# Mutating a minibinder against a DUF7666 domain-containing protein

The target is a DUF7666 domain-containing protein: MIAYKAFQKNLSCLGFQYKETEWNYTEKAACRKTGFHCAENPLDCLIYYSNPDLAQYCVVEVAGERQEEGDDSKIACTQLRIVRRLTLLELLIEGVAYMLQYPHRRLSKIIQIEKGSPMGGFTVVRGKHPIGKGRKDTILLLIREDIKGNIVNFSVIIIDGKEYVPNVYYDFDGRKAEE

The starting minibinder: MDEVKFELRGREVIIRKVENPNAKPGLATFSVEISEDGEVPGKYVFNGELPSKILEEYSERLKKAKTEEEKYQIFVQMLAELTKFQLFNGPKRN

The two are predicted to dock like this:
């Protein structure tokens, strides 16, 4: 089973040091209690690890005993292997793919509706006319929906401090939307 | 390019080149249609723009892929290419 996990930069989490190229093992898995924890929805990694300067995001494979909770896509497991490292941008694109594949699943808590402000290193907004702002180096992911709430397109803007400046709302087309 | 059809985790995905009279030379507009799950039929339509050569390369990779995981990874990479293209080419087109 493929899932997503955020680590500290040294590939540790909650005091456990993960091995990058081989399976990691633990005896018991219970959500929010024991075992290795990861997320099926890549965007759920960002709830607690929102700063890409402090986190390493990864695609992981999970196996062994598993426990799942339906409210935040969290998975507890006894076996976990790091498949590859992801940048914040790559994790966000995995999140777009996830939402396209599972359009009826609950949205991640990090998604803002119509209008959004920075959450760590990103601003992710879904809406008919999505607008967002960020701090310098924030990635804006603006996702356009149709009247039924389906994703019909998306755009990515990086607040570079030059073309796109901090604390200014930009729309899907990269135009200033609100002062 | 002809349309590309594949199954991704039980959903039919169709990628088509879309006619765009305002397209710049060397660029292709494409649509991604994904069938909706369940009893009520529906589909999601997503549009994008890529260099024609890149779109054709991803189309061929999708046709040659043998497993669902391979197809998913190619699809995600195609979305990443769309993002890179948007970032490098200035104002976005709608």
């Amino acid at each position: 089973m493929i899932a997503y996990k955020a680590f500290q930069k040294n590939l540790s989490c909650l005091g456990f040091q993960y091995k990058e190229t081989e399976w990691n093992y633990t005896e018991k898995a219970a959500c929010r209690k024991t075992g290795f924890h990861c997320a099926e929805n890549p965007l759920d990694c960002l709830i607690y690890y929102s700063n890409p300067d402090l986190a390493q995001y990864c695609v992981v494979e999970v196996a062994g005993e598993r426990q799942e909770e339906g409210d935040d896509s969290k998975i507890a497991c006894t076996q976990l292997r790091i498949v590859r490292r992801l940048t914040l941008l790559e994790l966000l694109i995995e999140g777009v793919a996830y939402m396209l594949q599972y359009p009826h699943r609950r949205l991640s808590k990090i998604i803002q509706i119509e209008k959004g402000s920075p959450m760590g290193g990103f601003t992710v907004v879904r809406g008919k006319h999505p607008i967002g702002k960020g701090r310098k180096d924030t990635i804006l992911l603006l996702i356009r929906e149709d009247i039924k709430g389906n994703i019909v397109n998306f755009s990515v803007i990086i607040i570079d401090g030059k073309e796109y400046v901090p604390n200014v709302y930009y729309d899907f087309d990269g135009r200033k939307a609100e002062e | 390019m002809d349309e590309v059809k594949f199954e991704l985790r039980g959903r039919e995905v169709i990628i088509r080149k879309v006619e765009n009279p305002n397209a710049k030379p060397g660029l292709a507009t494409f649509s991604v249609e994904i069938s909706e799950d369940g009893e009520v039929p529906g589909k999601y339509v997503f549009n994008g723009e890529l260099p024609s050569k890149i779109l054709e390369e991803y189309s061929e990779r999708l046709k040659k892929a043998k497993t669902e995981e391979e197809k998913y990874q190619i699809f995600v990479q195609m979305l990443a290419e769309l993002t890179k293209f948007q970032l490098f080419n200035g104002p976005k087109r709608n």

Every structure and outcome here reflects a computed view of the interface rather than a lab measurement.

## Helix 2, strand 4 and the loops

Q: Binder loop residue Arg9 touches target Gln101, Tyr72 in helix 2 touches target Ala97 and Gln101, and terminal Asn94 has no steady partner. How does Arg9→Tyr with Tyr72→Ile and Asn94→Lys stack up against the starting design, our first parent?

A: Behind it in predicted binding. The variant cannot be placed reliably, so contacts cannot identify a culprit.

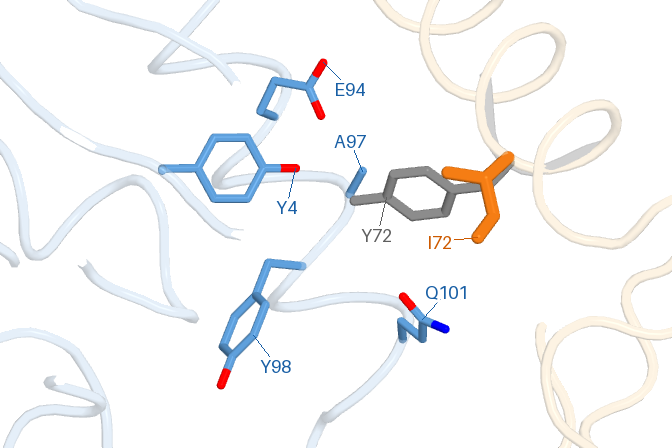
Tyr72→Ile overlaid on the parent's pose, with the old side chain gray, the new orange, and target residues including Ala97 and Gln101 blue. Here and below, any dashes link polar atoms that lie close in one sampled model; the text follows the consensus of the predictions, so the two can differ.

Q: In strand 4, Val45 grazes target Ile151 and Val152. Does Val45→Ala cost any binding?

A: No, predicted binding holds, and the parent stays. Alanine still brushes target Val152, suggesting the extra methyl groups add little.

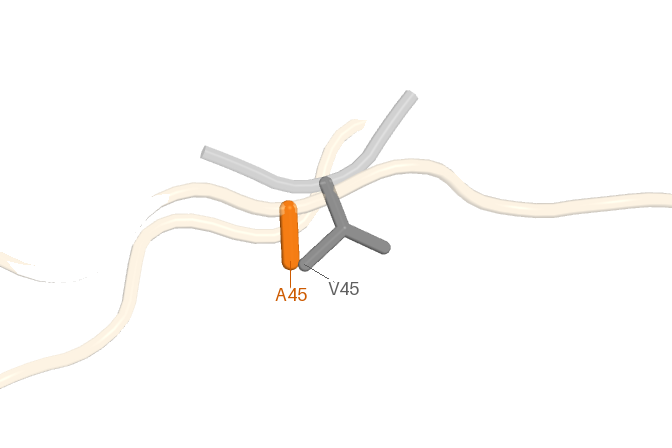
Val45→Ala, with no target residue close enough to draw.

Q: Its neighbor Tyr44 rests against target Pro103 and Asn150 and hydrogen-bonds to His104. Does Tyr44→Val give the target a stronger partner?

A: Yes, a stronger predicted partner, and our new parent. Valine meets target Leu100, while binder Arg11 gains a hydrogen bond to that residue's backbone. A compact, strand-friendly side chain probably fits this hydrophobic spot better.

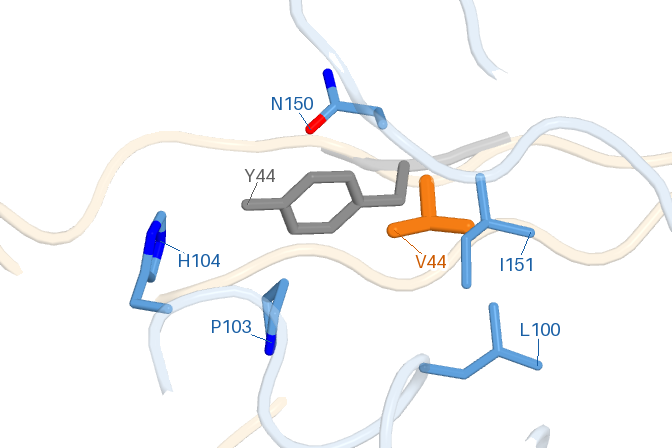
Tyr44→Val with target Leu100, Pro103, His104 and Asn150.

Q: Terminal Asn94 still lacks a steady contact. How does Asn94→His compare with the parent?

A: Roughly level in the prediction, so it is dropped. Histidine only skims target Asp173 and Arg175.

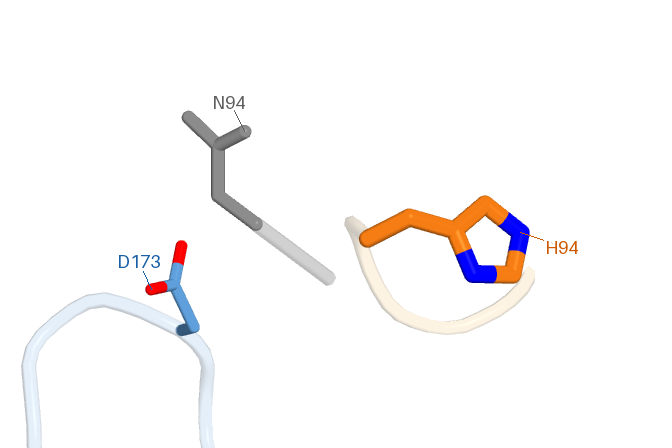
Asn94→His beside target Asp173.

Q: Leu82 in helix 2 makes no lasting contact in this parent. Does Leu82→Arg cost us anything?

A: No, it gains predicted binding and is kept. Arginine lightly touches target Asn153 and Phe154, and binder Phe46 regains contact with Phe154. Its long, polar-tipped side chain may suit this target strand's hydrogen-bonding groups.

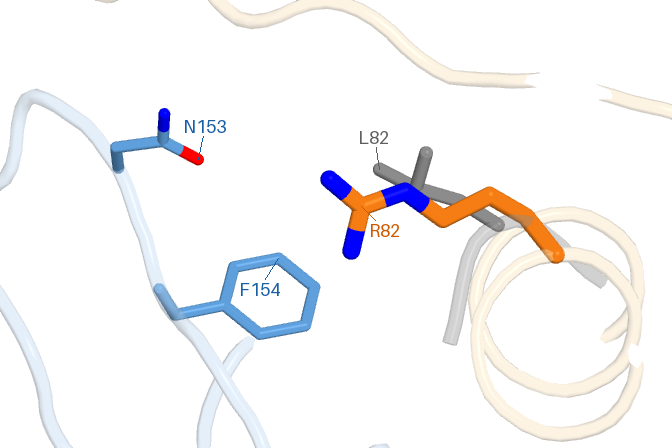
Leu82→Arg with target Asn153 and Phe154.

Q: Binder Tyr72 lies against target Ala97 and Gln101 and hydrogen-bonds to the Tyr98 backbone. Does Tyr72→Phe make a stronger partner?

A: No, an equivalent one as modelled, so tyrosine stays. Phenylalanine preserves the packing without the hydrogen bond, suggesting the hydroxyl is dispensable.

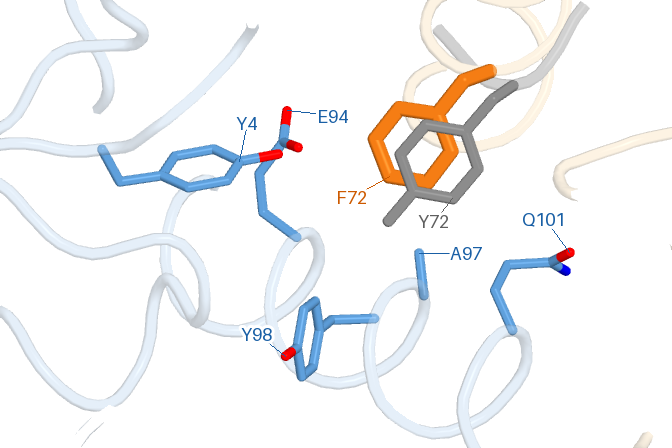
Tyr72→Phe with target Ala97, Tyr98 and Gln101.

## Around target Leu100 and Phe154

Q: Arg11 in strand 2 hydrogen-bonds to target Leu100's backbone, Arg82 grazes target Asn153 and Phe154, and loop residue Lys92 forms a salt bridge with target Glu163. How does Arg11→Gly with Arg82→Lys and Lys92→Leu stack up?

A: Far behind the parent in predicted binding. Gly11 loses contact, Lys82 brushes target Phe154, and Leu92 trades the salt bridge for glancing contacts around target Tyr164. Lost polar interactions are a plausible cause, though this round cannot apportion blame.

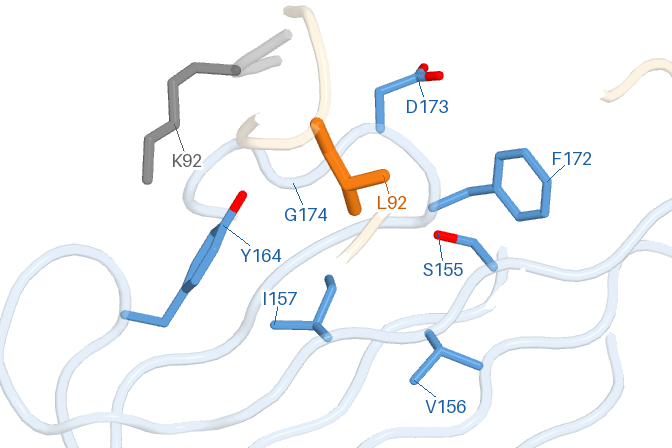
Lys92→Leu near target Tyr164, Asp173 and Gly174, with the parent overlaid on the new pose.

Q: Does Arg11→Phe alone, replacing that hydrogen-bond donor to target Leu100, cost any binding?

A: Yes, the predicted loss is large. The ring settles against target Gln101 and Pro103, but this packing apparently cannot replace arginine's hydrogen bonding.

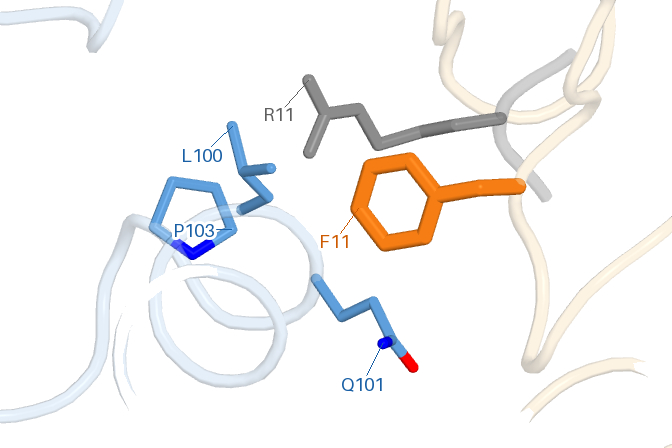
Arg11→Phe with target Leu100, Gln101 and Pro103.

Q: Binder Arg9 touches target Gln101 and Tyr102, close to target Arg105. Does Arg9→Asn offer a stronger partner?

A: Yes, a stronger one by prediction, and it becomes the parent. Asparagine keeps both contacts and hydrogen-bonds to target Gln101's backbone. Relieving repulsion between the arginines probably helps too.

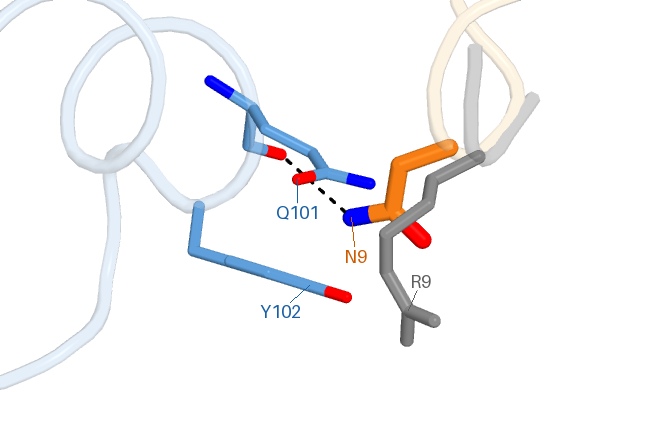
Arg9→Asn with target Gln101 and Tyr102.

Q: Leu8 in strand 1 touches target Gln101, loop residue Asp37 has no steady partner, and Phe46 in strand 4 meets target Phe154. How does Leu8→Phe with Asp37→Asn and Phe46→Asn compare?

A: Behind the parent in computed binding. Phe8 adds contact with target Tyr102, Asn37 stays free, and Asn46 hydrogen-bonds to target Asn153. Losing the ring at 46, or Asn9's bond to the target backbone, may outweigh those gains.

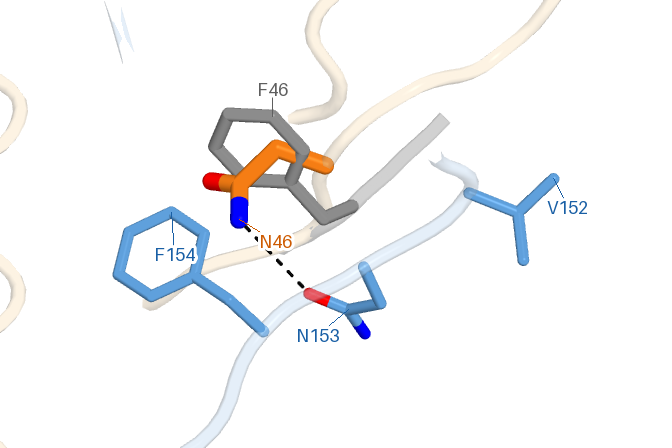
Phe46→Asn with target Val152, Asn153 and Phe154.

## Along strand 4

Q: Binder Pro41 and Gly42 in strand 4, and Glu49 in a loop, all lack steady target contacts. Does Pro41→Ile with Gly42→Ser and Glu49→Val cost us anything?

A: No, predicted binding improves, and all three carry forward. The pose shifts: Ile41 meets target Pro103, Ser42 hydrogen-bonds to target Leu100's backbone in place of Arg11, and Val49 stays free. Replacing proline and glycine may also steady the strand, but no single mutation can take the credit.

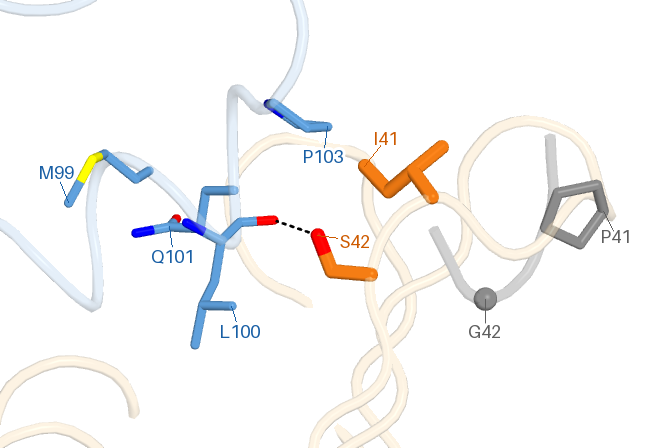
Gly42→Ser and Pro41→Ile near target Leu100 and Pro103, with the parent overlaid on the new pose.

Q: Ile41 now touches target Pro103, Val44 touches target Leu100, Ile151 and Val152, and Thr83 in helix 2 touches target Ile93 and Val156. Does Ile41→Met with Val44→Tyr and Thr83→Val make a stronger partner?

A: No, a far weaker one as modelled. In a shifted pose, Met41 and Val83 lose contact, and Tyr44 retains only target Leu100. Tyrosine's bulk is a suspect, given the earlier round at 44, but the other mutations may contribute.

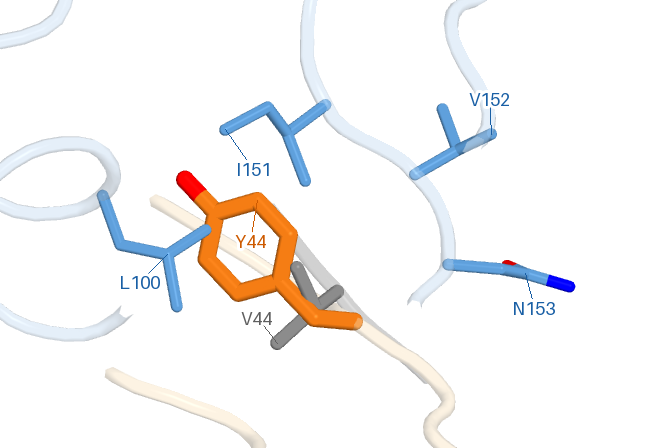
Val44→Tyr with target Leu100, Ile151 and Val152.

## The binder's loops and periphery

Q: Pro91, in the binder's tail, has no steady partner. How does Pro91→Leu stack up?

A: Behind the parent in predicted binding, despite new packing against target Ile157, Asp173 and Gly174. Binder Arg11 stops packing against target Gln101, and proline's rigidity may also be missed.

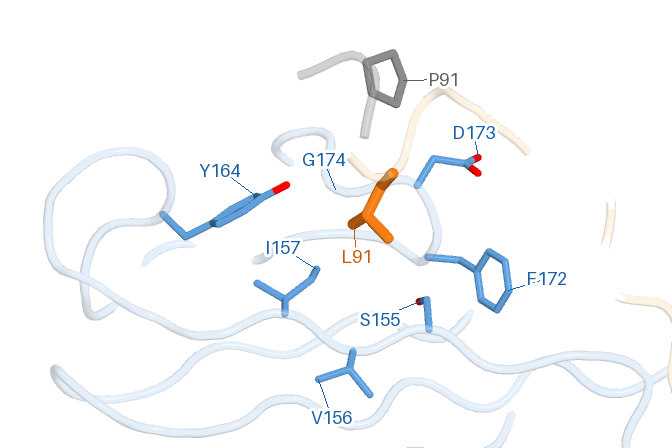
Pro91→Leu near target Ile157, Asp173 and Gly174, with the parent overlaid on the new pose.

Q: Binder Asn9 now hydrogen-bonds to target Gln101 and Tyr102. Does Asn9→Lys cost any binding?

A: Yes, a great deal of predicted binding is lost. The pose shifts, both bonds vanish, and lysine merely grazes target Tyr102. As with arginine, a long, positive side chain seems ill suited here.

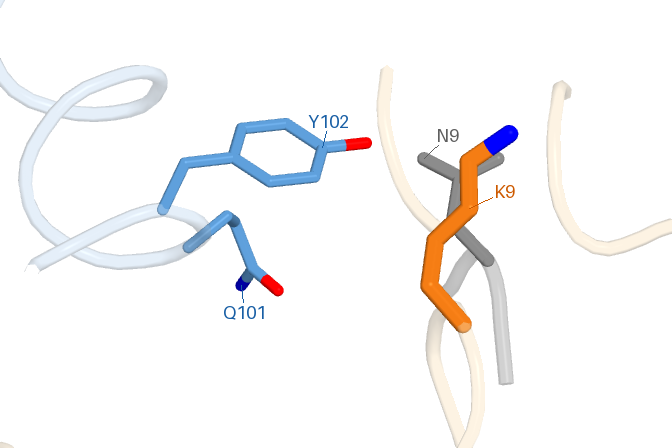
Asn9→Lys with target Gln101 and Tyr102.

Q: Val18, in a binder loop, makes no lasting target contact. Does Val18→Ile yield a stronger partner?

A: No, an equivalent one by prediction, so valine stays. Isoleucine also sits off the interface, and hydrogen bonds gained elsewhere bring no clear benefit.

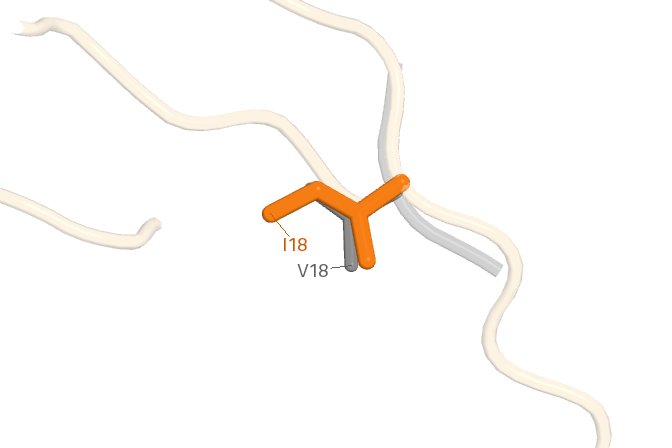
Val18→Ile, with no target residue near enough to show.

Q: Lys63 in helix 1 also lacks a steady target contact. How does Lys63→Glu compare with the parent?

A: Far behind it in predicted binding, with no reliable placement on the target. Contacts do not explain this, though reversing the charge might disturb the binder's own fold.

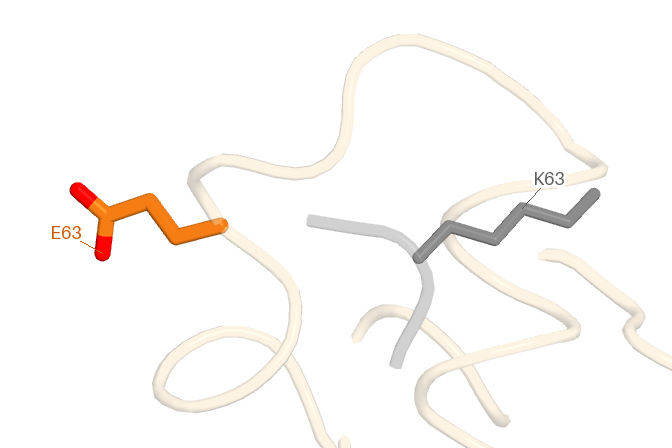
Lys63→Glu overlaid on the parent's pose, with no target residue close enough to draw.

Q: Met78 in helix 2 has no regular partner on the target. Does Met78→Leu cost us anything?

A: No, computed binding holds, and the parent stays. Leucine finds no partner either, and binder Gln86 loses its hydrogen bond to target Val156's backbone without evident penalty.

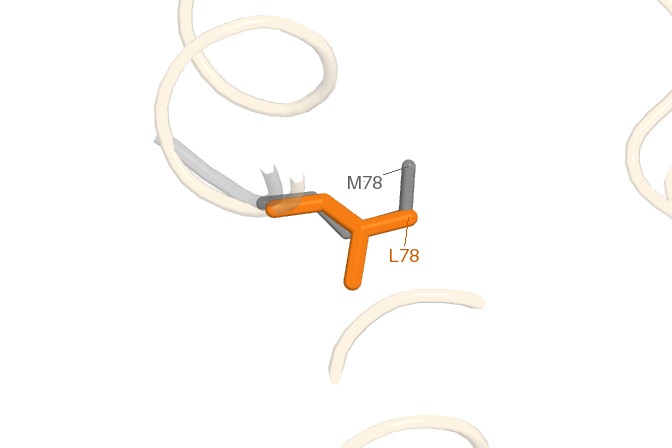
Met78→Leu, with no target residue near enough to show.

## What this target wants

The best design carries Arg9→Asn, Pro41→Ile, Gly42→Ser, Tyr44→Val, Glu49→Val and Leu82→Arg, and is predicted to bind far better than the start: MDEVKFELNGREVIIRKVENPNAKPGLATFSVEISEDGEVISKVVFNGVLPSKILEEYSERLKKAKTEEEKYQIFVQMLAERTKFQLFNGPKRN

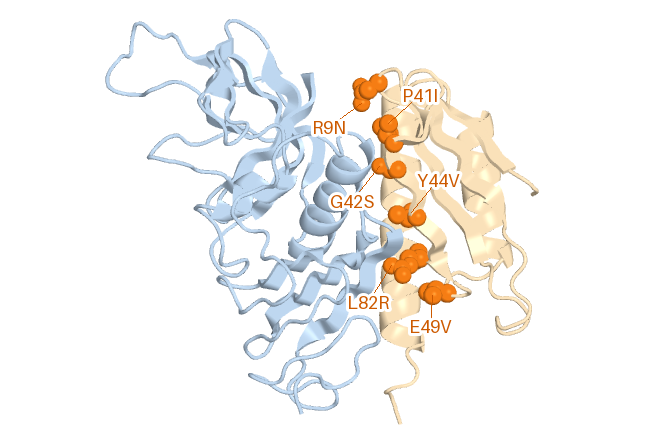
The final complex, with the target pale blue, the binder pale orange and the mutated side chains as orange spheres.

Around target residues 100–103, the predictions favor hydrogen bonding alongside compact packing. On the binder, that means a short, neutral amide at 9, arginine at 11 to reach the target backbone, and a small branched hydrophobe at 44. Ile41 and Ser42 are favored as a package with Val49.

Along target residues 152–158, binder Val45 pairs backbone to backbone, which may explain why alanine serves equally well. Phe46 supplies aromatic packing, and Arg82 ends up hydrogen-bonded to target Asn153 and the Phe154 backbone. Binder Thr83, Gln86 and Leu87 gather around target Val156, though none is tested alone. At binder position 72, either tyrosine or phenylalanine suits the target helix around Ala97.

The predictions argue against positive charge at binder position 9, phenylalanine at 11, tyrosine at 44, glutamate at 63 and leucine at 91. Those last two suggest that a residue outside the interface can still matter, and that extra contacts need not improve predicted binding.